# Tuning a nanobody against ribosomal protein S16

The surface this nanobody covers on Streptococcus 30S ribosomal protein S16 is mostly beta strand, with loop residues at its margins. The binder's third binding loop, CDR3, runs along one strand, while CDR1 and CDR2 lie across the neighbouring surface. Every structure and binding outcome here comes from computation rather than measurement.

Target sequence: MIEIHYLDAYKQERIQTFENKDAAILAFAGCLTLPDYYPVTSITQDGQALDYKGTIGDLYRYLQTLD

Starting nanobody: EVQLVESGGGVVQPGGSLRLSCAASGFTVSTNYMYWYRQAAGIERELIASIYPLGNTLYVDSVKGRFTISRDNSENTMYLQMNSLRAEDTGLYYCAKTRSLRHSHSYTVTPENLVWGQGTLVTVSS

Here is the predicted structure of the unmutated complex.
């Protein structure tokens, strides 16, 4: 499971989950529209913390670098 | 079987310090999203600090620079170090974690989406 924590415009923590990396990539390529500037506070893949530092805007490219 | 037990609350003078502990069982603190909340009388629970699996932390402005969240993975315990305490810091302090989440879903981190301890009372009075 991909688990993404981010802050919205009101600094409220929100969580978006996906079954796997491919589901997340498909969502960000298509219908899931989140503001690019929202900061990502944490990503885990199957419970393992990923060292990602950035915003929603860079996630699509980052997720494609994962195996 | 998941359990969170807060301790370390008490009565302290303004400007004083206190350290709270959150002993966890049934899960691993270092691989979970962990939070401290507080609740003053007649007010909703307020998030004050977060620690994430990578070890990064976030604080609300009202406690930033005064409170420090940390964890000891060998003791499976989270801590809140509170310095420069003020009367407005008086309340019940809760530790919390995210509950199990469904795939391909969007959540907002709110009291309804968390697993809670029973709380420990902190009183700051002159």
């Amino acid at each position: 499971m991909i688990e993404i924590h981010y802050l919205d415009a009101y600094k409220q923590e929100r969580i978006q989950t996906f079954e796997n990396k491919d589901a997340a990539i498909l969502a960000f390529a298509g219908c899931l529209t989140l503001p690019d500037y929202y900061p990502v506070t944490s990503i885990t893949q199957d419970g393992q913390a990923l060292d990602y530092k950035g915003t929603i805007g860079d996630l699509y490219r980052y997720l494609q670098t994962l195996d | 079987e998941v359990q969170l037990v807060e301790s370390g609350g008490g009565v302290v003078q303004p400007g004083g310090s206190l350290r709270l502990s959150c002993a966890a069982s049934g899960f691993t603190v270092s691989t979970n999203y962990m939070y401290w909340y507080r609740q003053a009388a007649g007010i909703e629970r307020e998030l004050i600090a977060s620690i994430y699996p990578l070890g990064n932390t976030l604080y609300v402005d009202s406690v930033k620079g005064r409170f420090t969240i940390s964890r000891d993975n060998s003791e499976n315990t989270m801590y809140l170090q509170m310095n420069s305490l003020r009367a407005e810091d008086t309340g019940l302090y809760y530790c919390a974690k995210t509950r199990s989440l469904r795939h391909s879903h969007s959540y907002t981190v709110t009291p309804e989406n968390l697993v809670w301890g029973q709380g420990t009372l902190v009183t700051v009075s002159s």

Residues are numbered sequentially along each chain, not by an antibody scheme. Each candidate is built on the baseline, the best design so far, and its substitutions carry forward only if it outranks that baseline.

## CDR3 beside target Thr17

What effect do H103Y and S104Y together have on binding?

Prediction: Unfavourable; binding suffers. In the baseline, binder His103 rests against target Met1, Phe18 and Glu19, while the binder's Ser104 backbone hydrogen-bonds to target Thr17. The candidate has no reliable pose, though two large rings may crowd this turn.

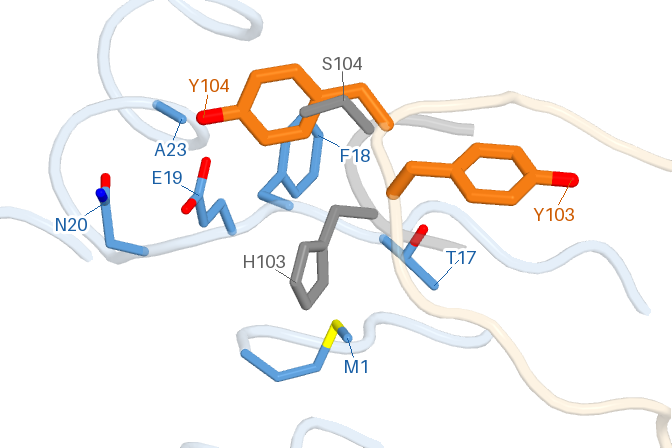
H103Y and S104Y, with old side chains gray, new ones orange, and target residues including Met1, Thr17, Phe18 and Glu19 blue. Throughout, dashed lines are the polar contacts of just the one model drawn; the description keeps to bonds found in a majority of the models.

Is L101A enhancing, neutral or detrimental for affinity?

Prediction: Detrimental. Binder Leu101 touches target Glu3, Ile15 and Thr17. Alanine is probably too short to cover that patch, although the candidate's placement is uncertain.

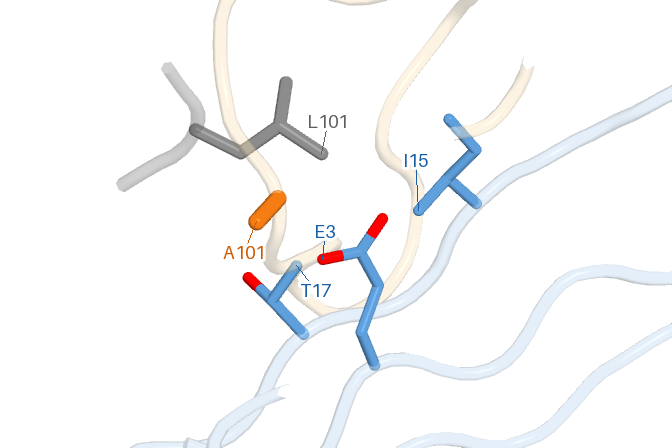
L101A laid onto the baseline pose, beside target Glu3, Ile15 and Thr17.

Does H103G make a better or a worse binder?

Prediction: A better binder, and the new baseline. The histidine's packing gives way to hydrogen bonds from the glycine backbone to target Thr17 and Glu19, perhaps because glycine lets the turn bend more freely. Binder Ser106 gains a hydrogen bond to target Gln16, and binder Thr108 reaches target Arg14. In exchange, binder Leu101 leaves target Ile15 and Thr17, and binder Arg102 loses its backbone bond to the latter.

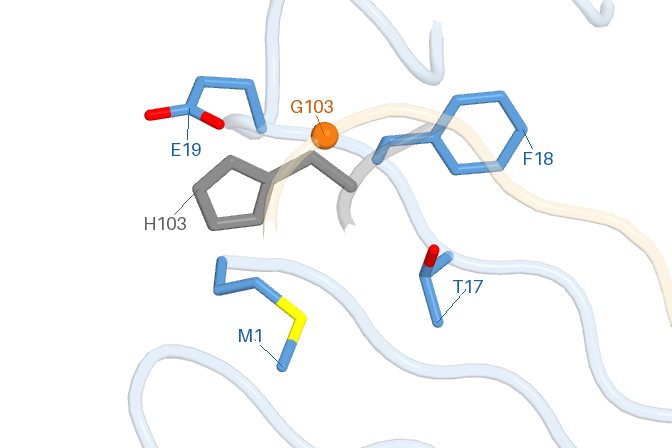
H103G beside target Met1, Thr17, Phe18 and Glu19.

## The CDR2 tip and the CDR3 strand

How does P53I affect binding?

Prediction: Very unfavourably. Binder Pro53 sits against target Thr44, and no dependable pose emerges with isoleucine. Proline's ring may hold CDR2 in a shape that suits this surface.

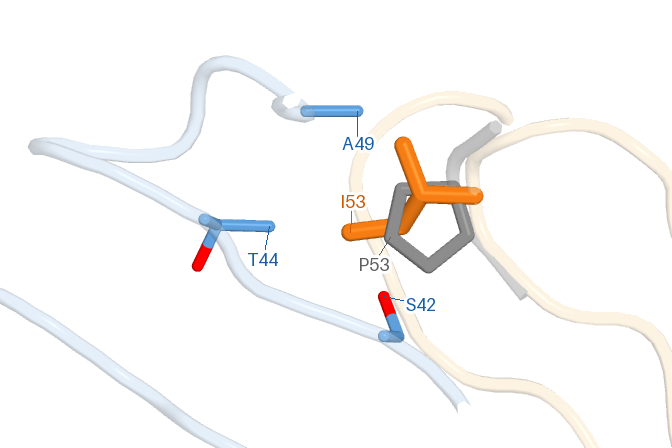
P53I beside target Ser42, Thr44 and Ala49.

How should the effect of T108D on affinity be classified?

Prediction: Strongly detrimental. Binder Thr108 lies against target Gln12 and Arg14. Aspartate might seem a natural partner for that arginine, but the candidate cannot be placed confidently. Threonine's greater preference for strand conformations may matter more.

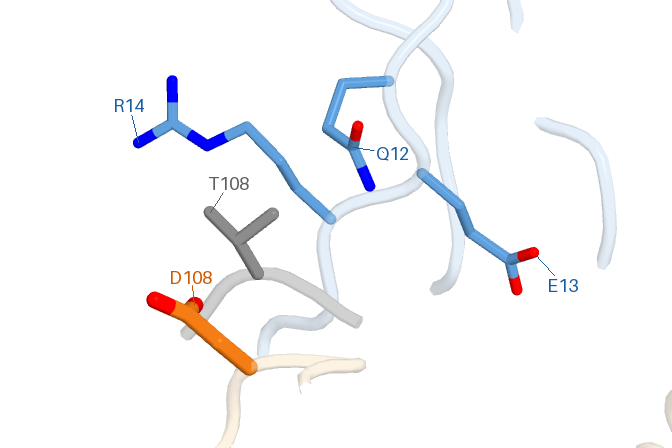
T108D laid onto the baseline pose, beside target Gln12, Glu13 and Arg14.

Is the binder better or worse with L54V?

Prediction: Far worse. Binder Leu54 contacts target Ala49 and Asp51, while the valine candidate has no trustworthy pose. Valine branches right next to the backbone, which could strain the loop.

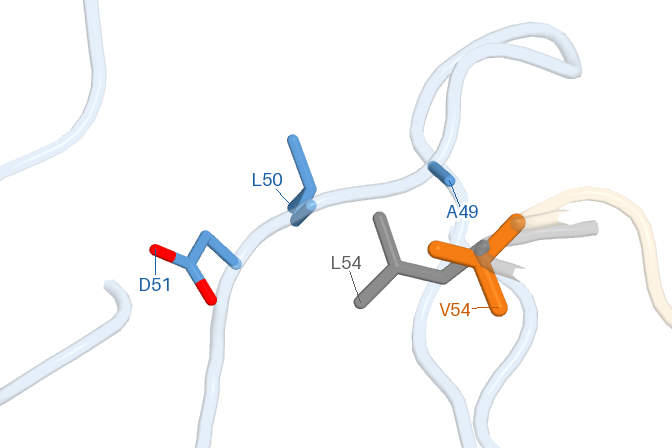
L54V beside target Ala49, Leu50 and Asp51.

What does H105S do to binding?

Prediction: Binding suffers. Serine keeps the backbone hydrogen bonds that binder His105 makes to target Gln16 and Thr17. It adds a side-chain bond to that threonine, which binder Leu101 also touches again. These contacts do not explain the decline.

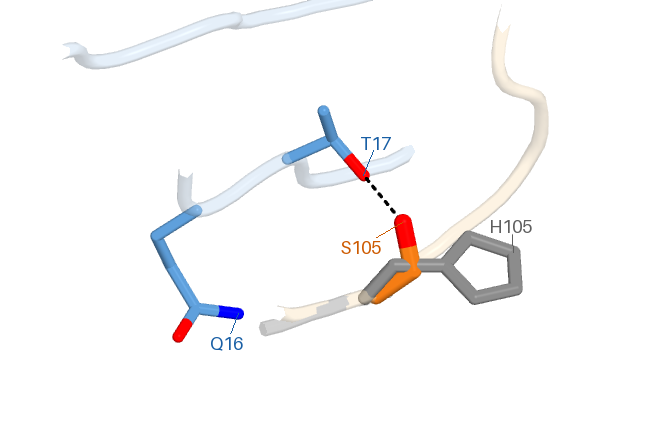
H105S beside target Gln16 and Thr17.

## The sheet face and the CDR3 turn

Are Y33F and S106P together enhancing, neutral or detrimental?

Prediction: Strongly detrimental, with no reliable pose. Binder Tyr33 covers target Glu3, His5 and Ser42 and hydrogen-bonds to target Ser42 and Thr44, while binder Ser106 bonds to target Gln16. Both substitutions remove a hydroxyl, and proline also restricts the backbone, so either could be responsible.

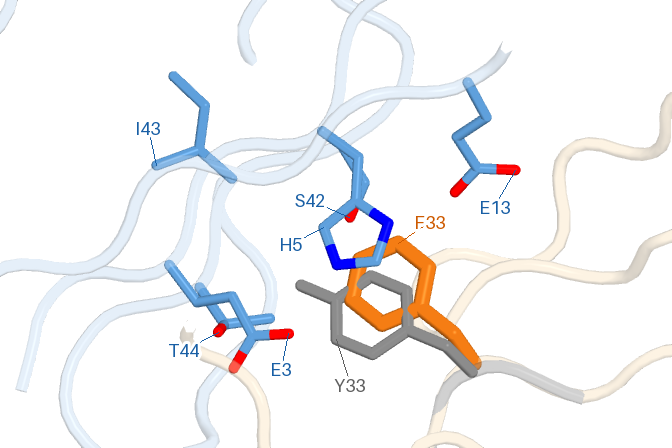
Y33F laid onto the baseline pose, near target Glu3, His5, Ser42 and Thr44.

Does S104T give a better or a worse binder?

Prediction: Neither; it stays comparable. Binder Ser104 only grazes target Gln16, Thr17 and Phe18. Threonine settles against that phenylalanine, and binder Arg102 gains a salt bridge with target Glu19. The added contacts bring no clear advantage, so serine stays.

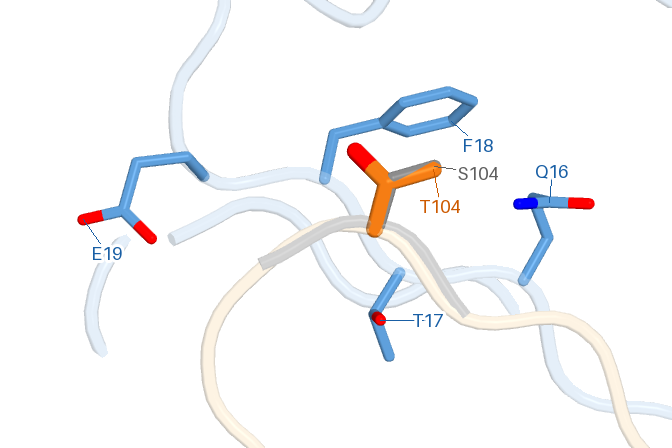
S104T beside target Gln16, Thr17, Phe18 and Glu19.

What is the combined effect of T98S and Y107L?

Prediction: Very unfavourable. Binder Thr98 just brushes target Glu3, His5 and Ile15, whereas binder Tyr107 both packs against that isoleucine and pairs with its backbone. The candidate's pose is uncertain, and the two substitutions' effects cannot be separated.

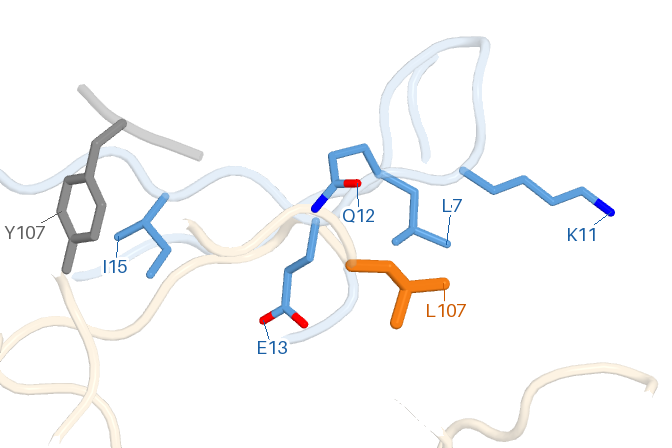
Y107L laid onto the baseline pose, near target Gln12, Glu13 and Ile15.

Is T98L enhancing, neutral or detrimental?

Prediction: Enhancing, and it joins the baseline. Leucine packs against target Ile15, which threonine hardly reaches. Binder Leu101 returns to target Ile15 and Thr17, and binder Tyr107 also meets the latter. Better hydrophobic cover plausibly outweighs the losses: binder Tyr33 gives up packing with target Glu3 and its hydrogen bond to target Thr44, from which binder Pro53 also withdraws.

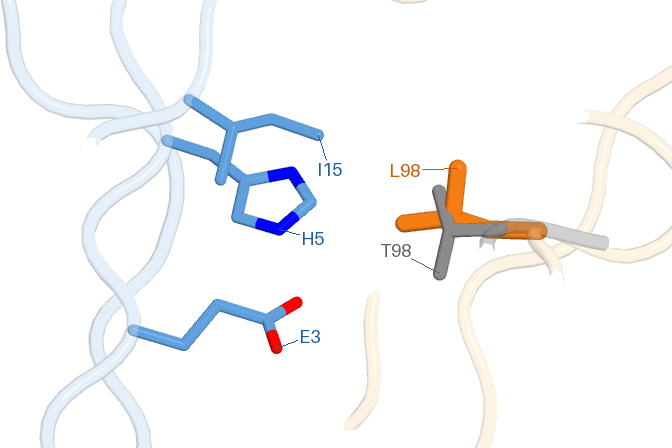
T98L beside target Glu3, His5 and Ile15.

Does S106G leave the binder better or worse?

Prediction: Worse. Binder Ser106 hydrogen-bonds to target Gln16, while glycine makes only glancing contact with target Ile15 and Gln16. The missing hydroxyl is a likely cause.

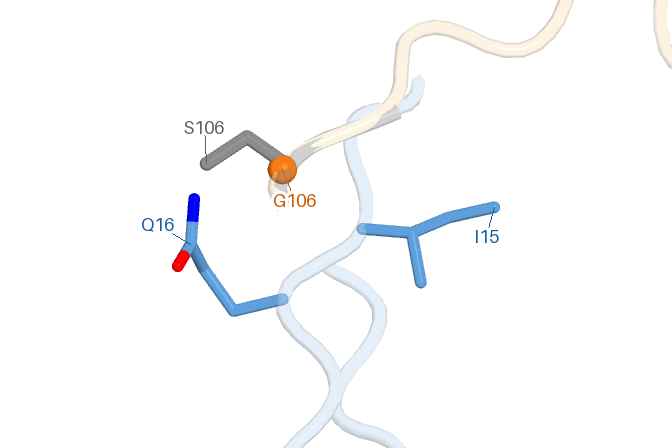
S106G beside target Ile15 and Gln16.

## CDR2 and CDR3 across the site

How does binding respond to Y52T with S104Q?

Prediction: It suffers badly. Binder Tyr52 hydrogen-bonds to target Glu13 and lies against it and target Thr41 and Ser42. Binder Ser104 bonds to the backbone of target Glu19 in this baseline. The candidate has no dependable pose, and either losing the aromatic ring or enlarging the turn residue could contribute.

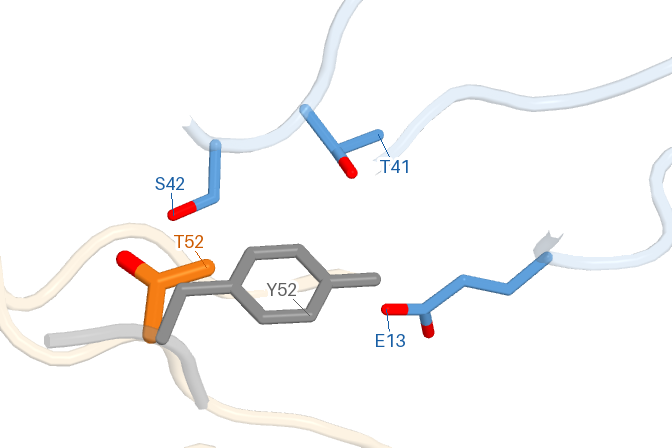
Y52T laid onto the baseline pose, beside target Glu13, Thr41 and Ser42.

Is pairing L54G with S104G enhancing, neutral or detrimental?

Prediction: Strongly enhancing, and both enter the baseline. Binder Gly54 gives up leucine's packing against target Ala49 and Asp51, keeping only a faint touch on the alanine, while binder Pro53 regains target Thr44. Binder Gly104 trades serine's bond to target Glu19 for backbone hydrogen bonds with target Thr17. Glycine may let each loop seat more comfortably, but neither substitution can be credited alone.

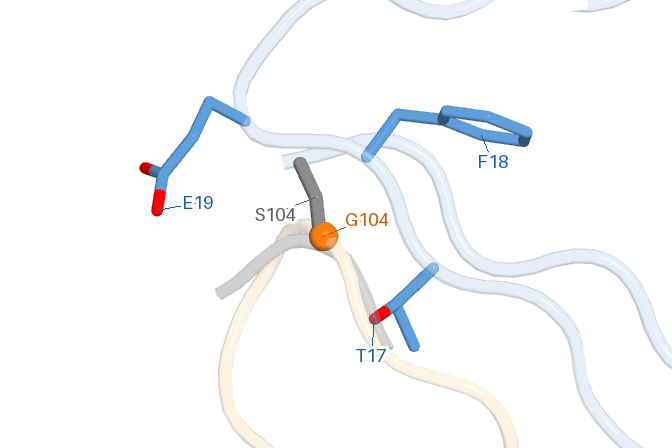
S104G beside target Thr17, Phe18 and Glu19.

Do P53G and L101F make a better or a worse binder?

Prediction: A far worse binder. Binder Gly53 loses proline's contact with target Thr44 and merely skims target Ala49. Binder Phe101 keeps target Ile15 but loses target Thr17. Either loss could matter.

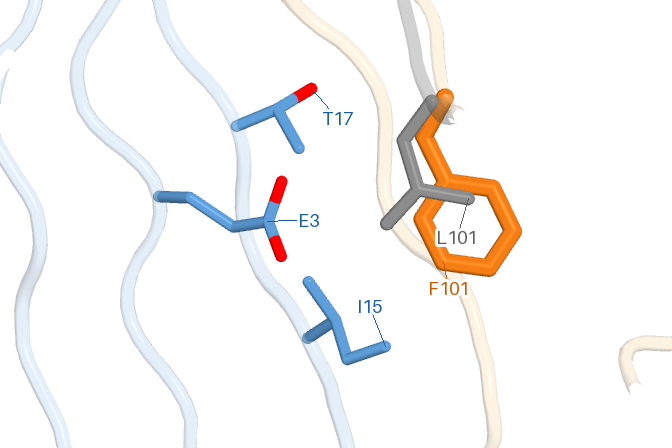
L101F beside target Glu3, Ile15 and Thr17.

What effect do G54P and Y107I have together?

Prediction: A very unfavourable one, with no trustworthy pose. Binder Gly54 scarcely meets target Ala49, so proline there may act through loop shape. Binder Tyr107 spans target Ile15 and Thr17, which isoleucine may struggle to do.

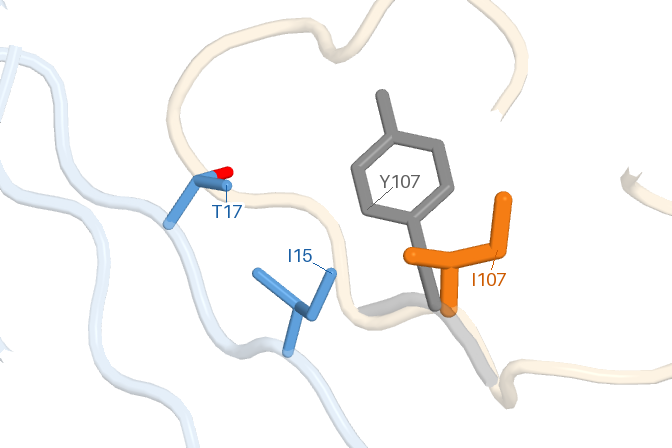
Y107I beside target Ile15 and Thr17.

## CDR3 around target Ile15 and Thr17

How should the effect of R102S on affinity be classified?

Prediction: Neutral, so arginine stays. Both residues hydrogen-bond to target Thr17 through the backbone, suggesting that this side chain contributes little.

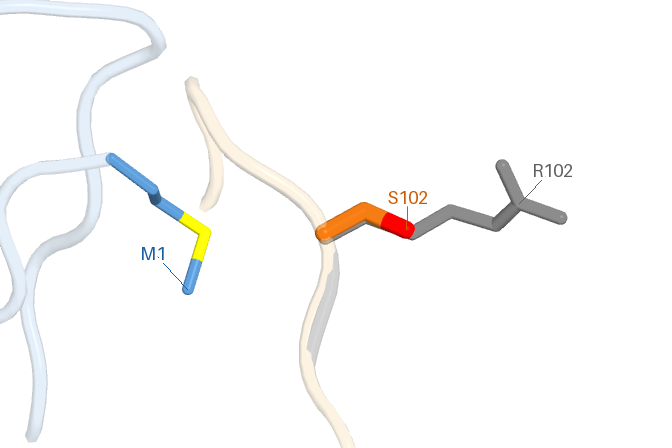
R102S beside target Met1.

Is the binder better or worse with H105Y and Y107I?

Prediction: Far worse. Backbone pairing with target Ile15 and Thr17 survives, but binder Tyr105 loses the backbone bond to target Gln16, and binder Ile107 no longer reaches target Thr17. Y107I appears in two poor candidates, though never alone, so its share is unresolved.

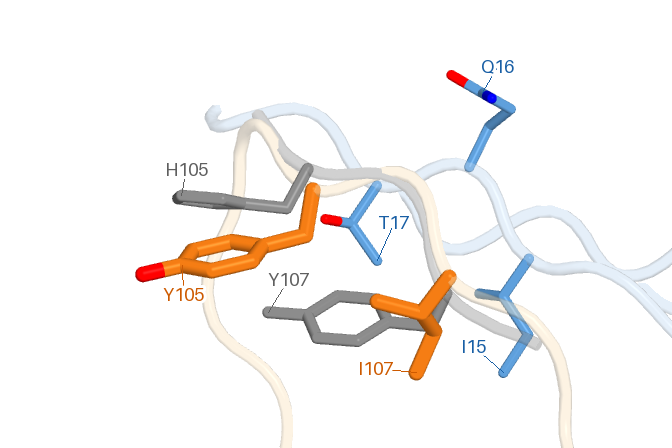
H105Y and Y107I beside target Ile15, Gln16 and Thr17.

What does L98K do to binding?

Prediction: Binding suffers greatly. Lysine forms a salt bridge with target Glu3 and touches target His5, but abandons leucine's contact with target Ile15. The charge pair apparently cannot repay the lost hydrophobic packing.

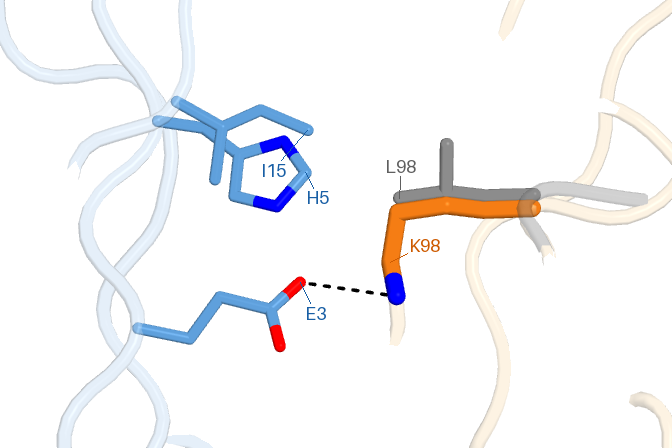
L98K beside target Glu3, His5 and Ile15.

## The whole interface

The best design carries L54G, T98L, H103G and S104G. It is predicted to bind far better than the start, with a confidently modelled interface.

Final sequence: EVQLVESGGGVVQPGGSLRLSCAASGFTVSTNYMYWYRQAAGIERELIASIYPGGNTLYVDSVKGRFTISRDNSENTMYLQMNSLRAEDTGLYYCAKLRSLRGGHSYTVTPENLVWGQGTLVTVSS

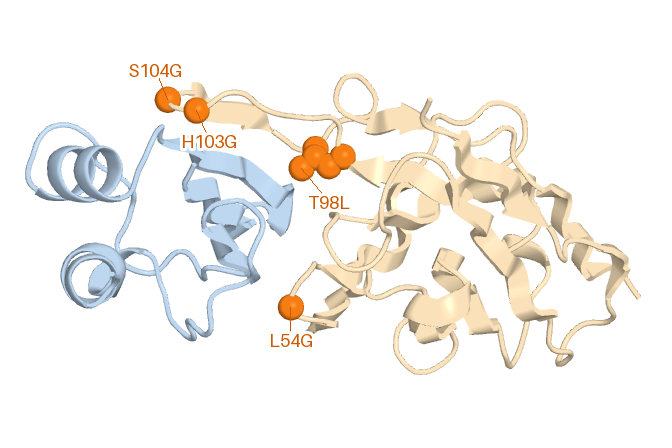
The final complex, with the target pale blue, the binder pale orange and side chains that differ from the start as orange spheres.

The predictions favor a CDR3 whose backbone pairs with the target strand: binder Gly104 and His105 with target Thr17, binder Tyr107 with target Ile15, and binder Val109 with target Glu13. They also favor hydrophobic cover over target Ile15, supplied by binder Leu98, Leu101, Tyr107 and Val109. Alongside these, the binder does best keeping histidine at 105, a small hydroxyl at 106 and threonine at 108.

Across the sheet, the preferred design keeps binder Tyr33, Tyr35 and Tyr52, which combine packing with hydrogen bonds, though none is tested alone. For loop shape, the predictions favor proline at binder position 53, glycine at 103, and glycines at 54 and 104 as a pair.

They argue against lysine at binder position 98, aspartate at 108, alanine at 101, beta-branched residues at 53 or 54, and paired aromatic rings at 103 and 104. On this surface, an added hydrogen bond or salt bridge is not enough by itself to improve predicted binding.